# Mutating a nanobody against a Microbacterium DUF3263 protein

An aspartate on a helix of the target, a DUF3263 domain-containing protein from Microbacterium, draws serine, threonine and arginine side chains of the starting nanobody around it. The site also takes in the neighbouring helical surface and the target's acidic N-terminal loop.

Target sequence: MITPDDDFGLPDDRARQLLAFAAAHPNLARAEEGIRRELGLTPARYHQLLRRLIDTQQALDIDPMLTHRLRRTRDEAQAELARRLGTAH

Starting nanobody: QVQLVESGGGLVQAGGSLRLSCAASGFIFRLISHHWYRQAPGKEREWVAAITSRDGSPHYADSVKGRFTISRDNAKNTVYLQMNSLKPEDTAVYYCNVLIRPRGRPAEDYWGQGTQVTVSA

Predicted structure:
Amino acid sequence: MITPDDDFGLPDDRARQLLAFAAAHPNLARAEEGIRRELGLTPARYHQLLRRLIDTQQALDIDPMLTHRLRRTRDEAQAELARRLGTAH
Amino acid sequence: QVQLVESGGGLVQAGGSLRLSCAASGFIFRLISHHWYRQAPGKEREWVAAITSRDGSPHYADSVKGRFTISRDNAKNTVYLQMNSLKPEDTAVYYCNVLIRPRGRPAEDYWGQGTQVTVSA
């Protein structure tokens, strides 16, 4: 029997804040000033936290549809990068 | 060992109903959010519905809202998808899915084998 053990978490209000920002800004690359102003984070740090957050039960409990969408976008971007580095012709 | 087993698929005429089941084992059922996905031939897999672990809240894709109902029975370790007012565009293989992070290992998606739903005009 597997017992779940997420090794990453945030206070719920902070997790909701990070997810809500992603929902409000479909193009996060164009939202860098908003990341700094509204979240108090560098864009690099926000993206690091968000990538870890979307692989947790916490995020799935807060907004499962958004979390699914963000995970799919990450996976597609990773597949595109791998294609360019390893097999793109 | 995580297992997810879908059942309840079949052939139904448009306007009909089906209830899918996903029997789960190998993990603590009530601690995990459960999801339904579907994949039609030649299309990408799409998210359909979820029931959250924390409070059992249902969530739906816009294309199925008002027609599909997700539920769970913690005593039976089973998730259900009640599908009403079925349309030919609902034709797909339906999968249940969980995401689990075991202690000391990366988070991993687990999928059932799928159950075929075919809706004829």
């Amino acid at each position: 029997m597997i017992t779940p053990d997420d090794d990453f978490g945030l206070p719920d209000d902070r997790a909701r804040q990070l997810l809500a920002f992603a929902a409000a800004h479909p193009n996060l690359a164009r939202a860098e000033e908003g990341i700094r102003r509204e979240l108090g984070l560098t864009p690099a740090r926000y993206h690091q936290l968000l990538r870890r957050l979307i692989d947790t039960q916490q995020a799935l409990d807060i907004d499962p549809m958004l979390t699914h969408r963000l995970r799919r976008t990450r996976d597609e971007a990773q597949a595109e990068l791998a294609r360019r580095l390893g097999t793109a012709h | 060992q995580v297992q997810l087993v879908e059942s309840g698929g079949g052939l139904v005429q448009a306007g009909g109903s089906l209830r899918l089941s996903c029997a789960a084992s190998g993990f603590i059922f009530r601690l995990i959010s459960h999801h339904w996905y579907r994949q039609a031939p030649g299309k990408e897999r799409e998210w359909v519905a979820a029931i959250t672990s924390r409070d059992g809240s249902p969530h739906y894709a816009d294309s199925v809202k008002g027609r599909f109902t997700i539920s769970r029975d913690n005593a039976k370790n089973t998730v259900y998808l009640q599908m009403n007012s079925l349309k030919p565009e609902d034709t797909a293989v339906y999968y249940c899915n969980v995401l689990i992070r075991p202690r000391g290992r990366p988070a991993e998606d687990y999928w059932g084998q799928g159950t075929q739903v075919t809706v004829s005009a």

That aspartate is Asp61; numbering runs sequentially along each chain and follows no antibody scheme. All structures and binding changes here are computed by modelling each variant's interface, and none is measured. Each candidate is made from, and compared with, the best design so far, called the template.

## Ile100 to Thr and Ala107 to Leu

Both mutations fall in the nanobody's CDR3, where Ile100 rests against target Pro4 and Ala107 grazes target Asp55. Predicted affinity decreases sharply. The candidate has no reliable pose, so its contacts are unknown. Losing a nonpolar contact or crowding Asp55 could be responsible.

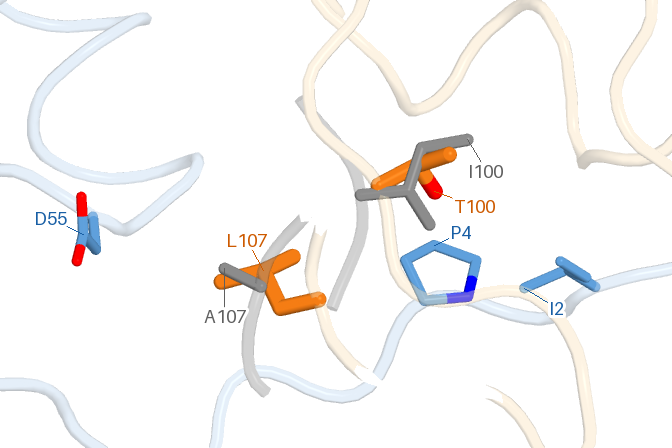
Ile100 to Thr and Ala107 to Leu, overlaid on the template's pose near target Ile2, Pro4 and Asp55, with old side chains gray, new ones orange and target residues blue. The close-ups each come from a single predicted structure, whose polar contacts are dashed; the text counts only contacts that most of the models share.

## Ser33 to Ala and Arg101 to Gln

Ser33 in CDR1 hydrogen-bonds to target Asp61 and, through its backbone, Gln57. Arg101 in CDR3 pairs backbones with target Asp5 and forms a salt bridge with Asp7. Computed binding goes far down, leaving no dependable pose. Removing a hydroxyl and a positive charge plausibly deprives both acidic patches of partners.

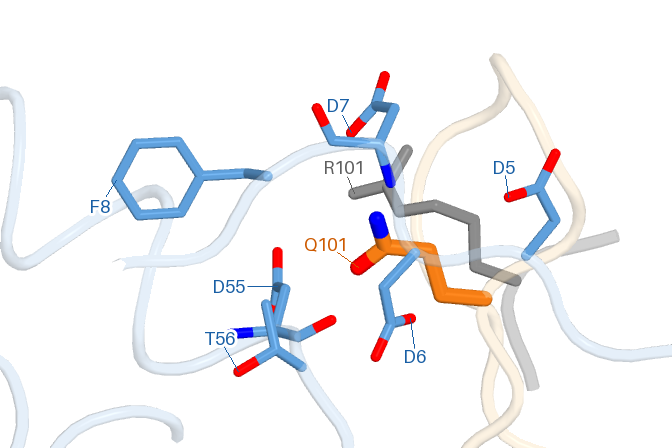
Arg101 to Gln, overlaid on the template's pose near target Asp5, Asp6 and Asp7.

## Arg101 to Asp and Ala107 to Pro

This candidate changes the same arginine, partner of target Asp5 and Asp7, along with the alanine beside target Asp55. The result is a large decrease in predicted affinity. The nanobody cannot be placed with confidence: the acidic loop may repel the new carboxylate, or proline may distort CDR3.

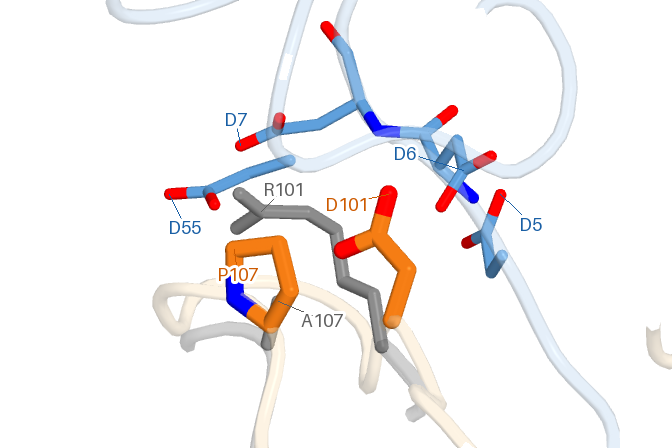
Arg101 to Asp and Ala107 to Pro, overlaid on the template's pose near target Asp5, Asp7 and Asp55.

## Thr52 to Arg and Arg101 to Phe

Thr52 in CDR2 lies against target Asp61 and Pro64, while Arg101 holds the acidic loop. Computed binding drops steeply, and no trustworthy pose emerges. Arginine may be too bulky for position 52, and phenylalanine offers the loop's aspartates no complementary charge.

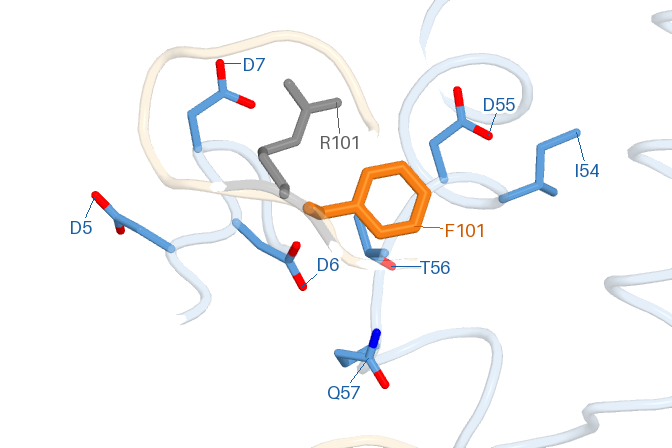
Arg101 to Phe, overlaid on the template's pose near target Asp5, Asp7 and Asp55.

## Ile28 to Thr and His35 to Val

In CDR1, Ile28 touches target Met1, and His35 only brushes target Leu60 and Pro64. Predicted affinity increases, and this candidate becomes the template.

Thr28 pairs backbones with target Ile2 and hydrogen-bonds to Thr3, while Val35 meets target His68. The nanobody's Phe27 replaces its Val2 against Ile2, and Arg101 loses its packing against Asp5. The gain may reflect a closer fit to the N-terminus, better packing on the helix, or both.

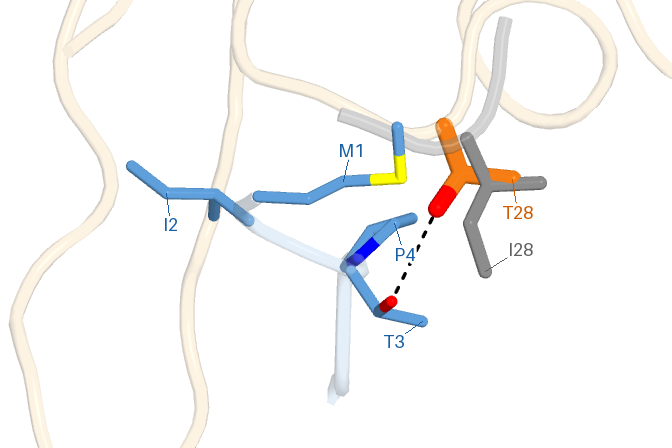
Ile28 to Thr beside target Met1, Ile2, Thr3 and Pro4.

## Thr28 to Leu and Ser53 to Asp

Thr28 bonds to target Ile2 and Thr3, and Ser53 in CDR2 hydrogen-bonds to target Asp61 through both backbone and side chain. Predicted affinity decreases greatly. With no reliable pose the cause is uncertain, but a carboxylate facing Asp61 should be repulsive, and leucine lacks the hydroxyl that reached Thr3.

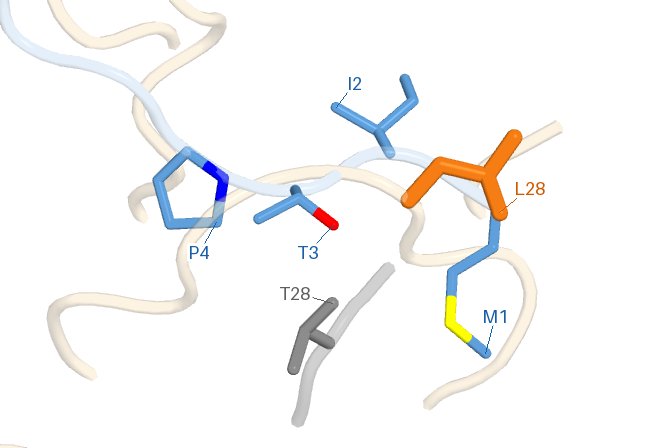
Thr28 to Leu, overlaid on the template's pose near target Ile2 and Thr3.

## Ser33 to Thr and Leu99 to Met

Ser33 touches target Leu60 and hydrogen-bonds to Asp61. Leu99 in CDR3 sits against target Asp55, Leu60 and Arg71, and the backbones of both residues bond to target Gln57. Computed binding goes up, so both mutations join the template.

Thr33 retains the Gln57 and Leu60 contacts, although its Asp61 bond is absent in this model. Met99 keeps leucine's partners and also reaches target Thr56. Elsewhere, the nanobody's Ile32 and Tyr37 lose packing against Gln57 and His68, respectively. The longer, flexible methionine may follow this surface better, but its effect cannot be separated from threonine's.

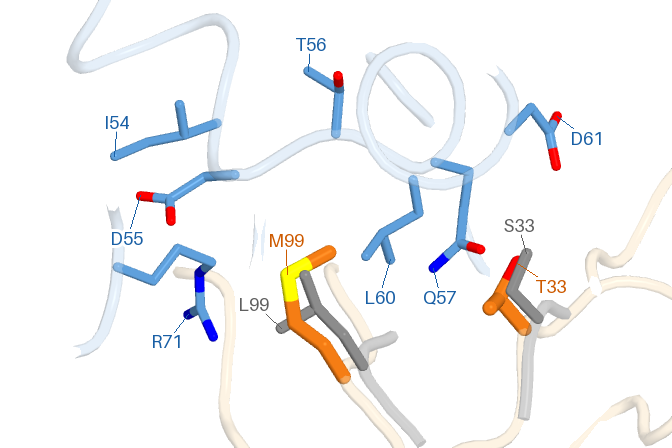
Leu99 to Met and Ser33 to Thr among target Asp55, Thr56, Gln57, Leu60 and Asp61.

## Asn97 to Thr and Pro102 to Arg

Within CDR3, Asn97 makes marginal contact with target His68, and Pro102 leans on target Ile2. Predicted affinity increases, and the pair is carried forward.

Thr97 and Arg102 have the same partners as before, so their own contacts do not explain the gain. Ile32 and Tyr37 recover their packing, and Thr28 adds a hydrogen bond to the Ile2 backbone. Extra positive charge near the acidic loop may also help.

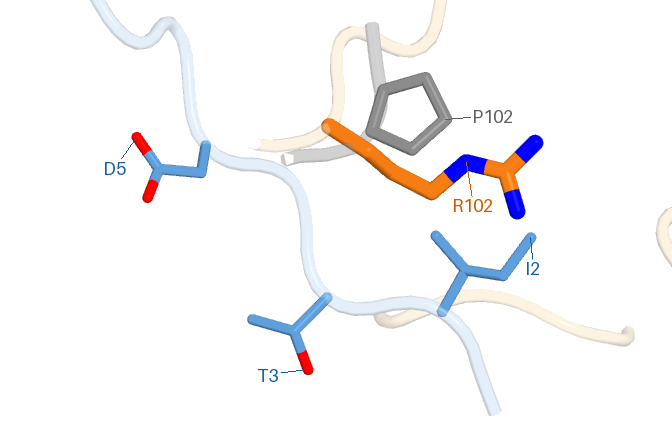
Pro102 to Arg beside target Ile2, Thr3 and Asp5.

## Leu31 to Ser and Val35 to His

Leu31 in CDR1 covers target Pro4, and Val35 contacts target His68. Computed binding goes down by a wide margin.

Ser31 still touches Pro4, but His35 returns to skimming Leu60 and Pro64, and framework Trp47 loses its contact with Pro64. Serine offers proline less nonpolar surface, and histidine may fit the helix less well than valine does.

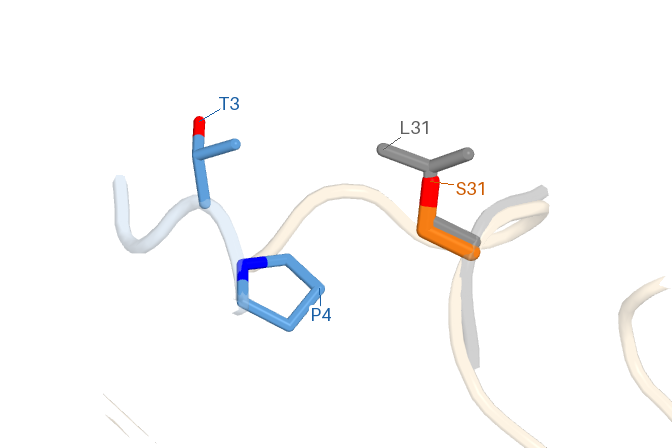
Leu31 to Ser beside target Thr3 and Pro4.

## Gly26 to Ala and Ala50 to Arg

Gly26 in CDR1 pairs backbones with target Ile2, while Ala50 in CDR2 sits against target Pro64. A steep decrease in predicted affinity follows, with no credible pose. Arginine may overfill the space by Pro64, or position 26 may need glycine's backbone freedom.

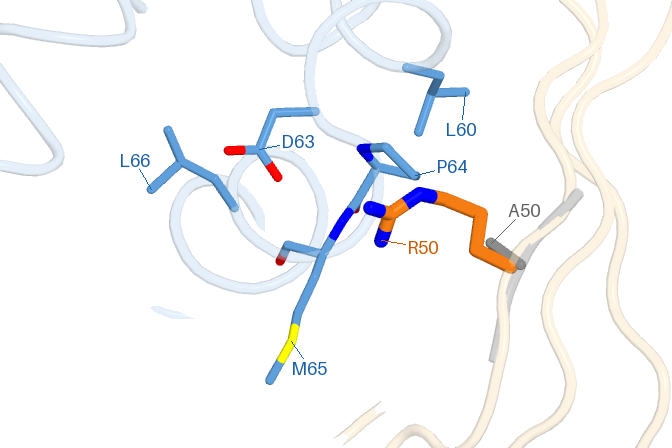
Ala50 to Arg, overlaid on the template's pose near target Leu60, Pro64 and Met65.

## Arg54 to Asn and Arg101 to His

Arg54 in CDR2 forms salt bridges with target Asp12 and Asp61. Arg101 now lies along target Asp5 and Asp6, still pairing backbones with Asp5. Computed binding falls far below the template's, and the pose is unresolved.

Lost charge complementarity is a likely cause. Gln, Asp, Phe and His at position 101 all accompany large losses, though always alongside another mutation.

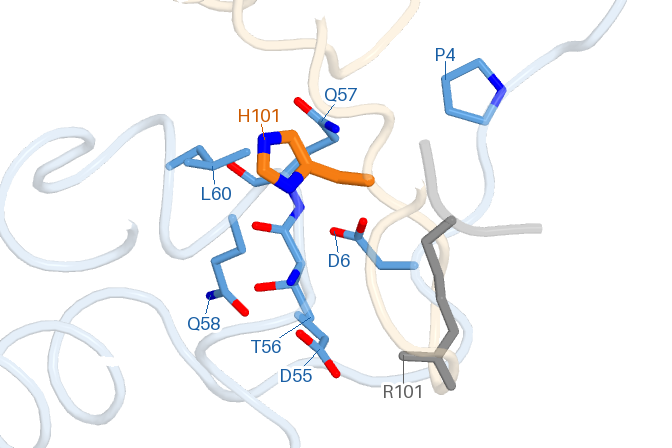
Arg101 to His, overlaid on the template's pose near target Pro4, Asp6 and Gln57.

## Gly104 to Asp and Asp109 to Tyr

In CDR3, the Gly104 backbone hydrogen-bonds to target Asp7, and Asp109 forms a salt bridge with target Arg71. Predicted affinity decreases substantially.

Asp104 keeps the backbone bond but brings its negative charge close to Asp7. Tyr109 bonds to target Asp55 and lies against Arg71, while Val35 and Met99 lose contact with His68 and Leu60, respectively. Repulsion and the missing salt bridge probably outweigh what tyrosine adds.

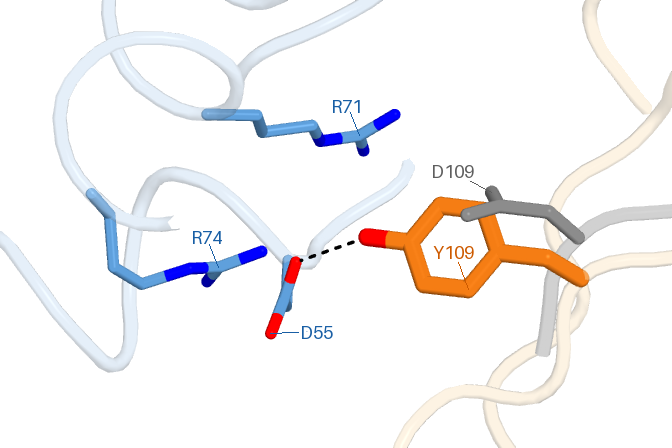
Asp109 to Tyr among target Asp55, Arg71 and Arg74.

## Arg102 to Phe and Asp109 to His

Arg102 contacts target Ile2, and Asp109 pairs with target Arg71. Here computed binding goes down sharply.

Phe102 stays on Ile2, but Gly26 and Phe27 lose their hold on that residue. His109 makes a hydrogen bond to Arg71 in place of the salt bridge. Val35 leaves His68, although Ile100 gains contact with Pro4. Both replacements tried at 109 suggest that its negative charge matters, though neither isolates the effect.

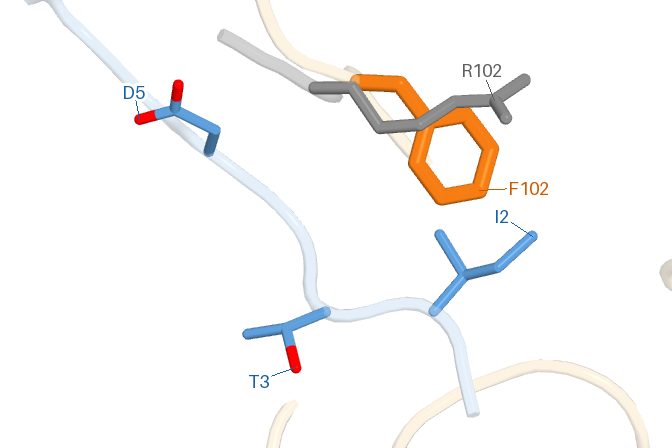
Arg102 to Phe beside target Ile2, Thr3 and Asp5.

## His59 to Asp and Ala107 to Lys

His59 in CDR2 rests on target Pro64, and Ala107 now packs against target Asp55. Predicted affinity shows a large decrease.

The nanobody adopts a different pose, with salt bridges from Asp59 to target Arg14 and from Lys107 to target Asp12. These new pairs apparently fail to compensate for leaving the original arrangement.

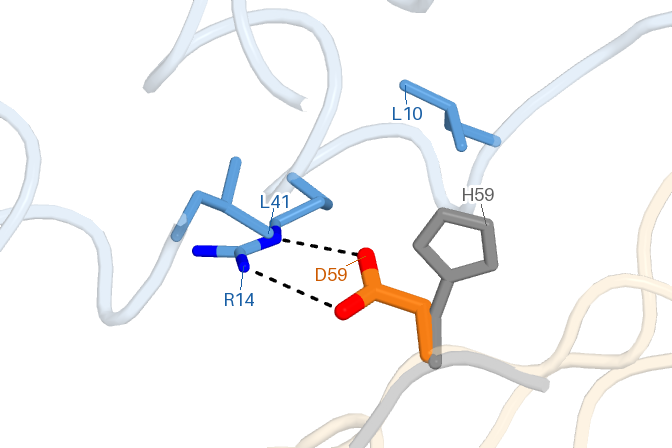
His59 to Asp near target Leu10, Arg14 and Leu41, with the template overlaid on the new pose.

## Leu31 to Ile and Thr33 to Ser

Leu31 contacts target Pro4. In the current template, Thr33 touches target Leu60 and bonds to both Gln57 and Asp61. Computed binding goes down heavily, and no pose is reliable.

The contacts do not explain so large an effect from conservative mutations. Earlier templates hold a pose with Ser33, which casts some suspicion on isoleucine's branching close to the backbone.

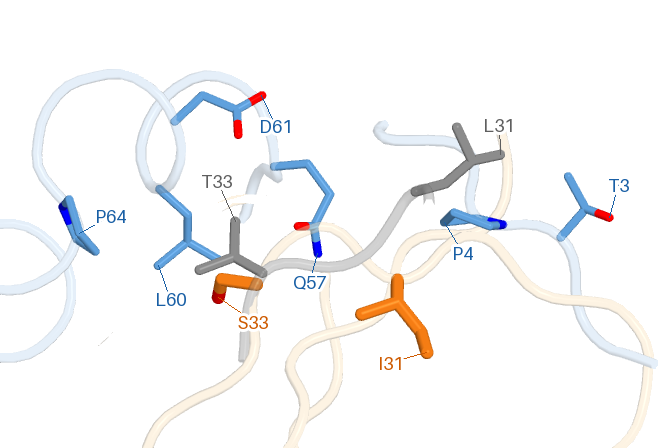
Thr33 to Ser and Leu31 to Ile, overlaid on the template's pose near target Pro4, Gln57, Leu60 and Asp61.

## Phe27 to Trp and Leu31 to Ile

These CDR1 residues lie against target Ile2 and Pro4, respectively. Predicted affinity decreases steeply, again without a dependable pose. Ile31 is shared with the previous candidate, which suggests that leucine's shape matters, although tryptophan's bulk could also disturb the fit.

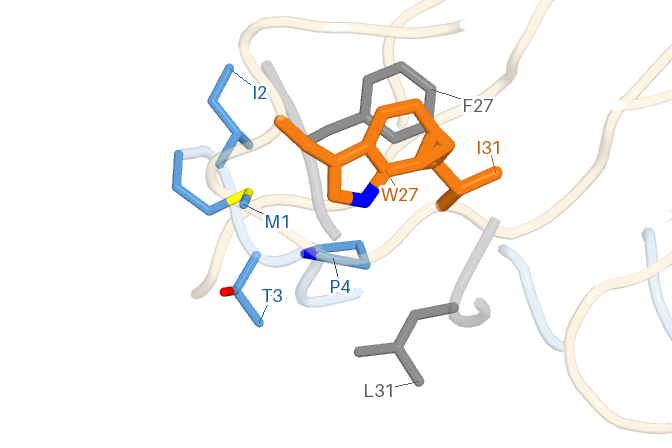
Leu31 to Ile and Phe27 to Trp, overlaid on the template's pose near target Ile2 and Pro4.

## Thr28 to Arg and Arg102 to Lys

Thr28 hydrogen-bonds to target Ile2 and Thr3, and Arg102 also touches Ile2. Computed binding is essentially unchanged, and the template stays.

Arg28 keeps the backbone pairing with Ile2 and stretches along target Met1, Thr3 and Pro4. Lys102 preserves both the charge and the Ile2 contact, while Arg101 gains a bond to the backbone of target Asp6. The added packing may offset the loss of threonine's side-chain bonds.

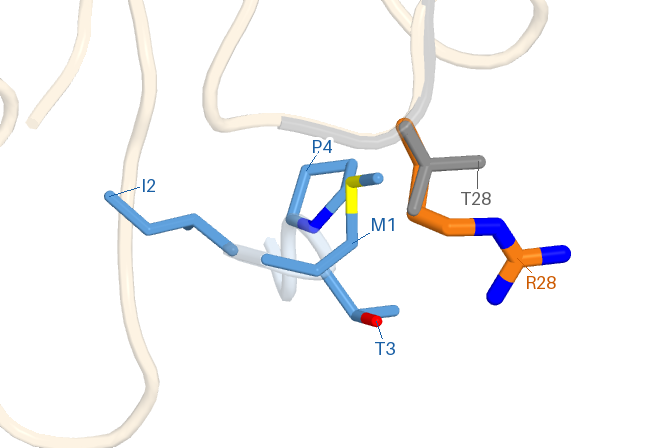
Thr28 to Arg beside target Met1, Ile2, Thr3 and Pro4.

## The resulting design

The best design combines Ile28 to Thr, Ser33 to Thr, His35 to Val, Asn97 to Thr, Leu99 to Met and Pro102 to Arg. Its predicted affinity is far above that of the starting nanobody, and its interface is modelled with confidence.

Final sequence: QVQLVESGGGLVQAGGSLRLSCAASGFTFRLITHVWYRQAPGKEREWVAAITSRDGSPHYADSVKGRFTISRDNAKNTVYLQMNSLKPEDTAVYYCTVMIRRRGRPAEDYWGQGTQVTVSA

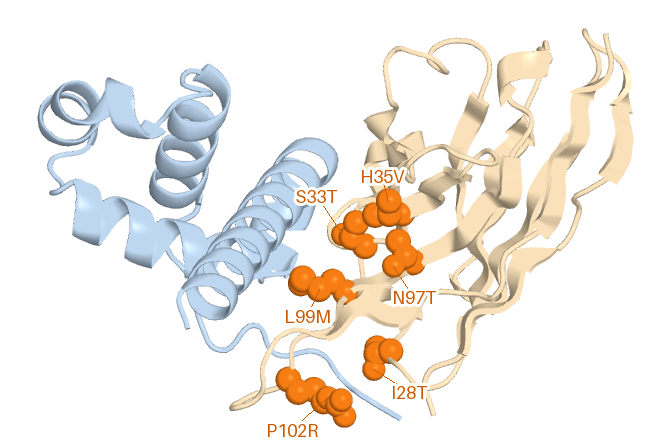
The whole final complex, with the target pale blue, the nanobody pale orange and the side chains that differ from the start as orange spheres.

## What this target wants from a binder

Because the mutations come in pairs, preferences at single positions are inferences. Along the target's N-terminus, the predictions favor backbone pairing with Ile2 from binder positions 26 and 28, supported by Phe27 on Ile2 and Leu31 on Pro4. Position 28 appears to accept threonine or arginine.

Around the target's aspartates, they favor positive charges and hydrogen-bond donors. Binder Arg101 and Arg103 line the stretch from Asp5 to Asp7, with arginine or lysine at 102, while Thr33, Ser53 and Arg54 surround Asp61. Target Arg71 calls for the opposite charge, supplied by binder Asp109.

On the helical surface, they favor a flexible nonpolar Met99 against target Thr56 and Leu60, compact Ala50 and Thr52 against Pro64, and Val35 with the framework aromatics Tyr37 and Trp47 around His68.

The predictions argue against acidic side chains facing the target's aspartates, loss of charge at binder positions 54, 101 or 109, larger residues at 50, 52 or 107, and even a conservative replacement of Leu31.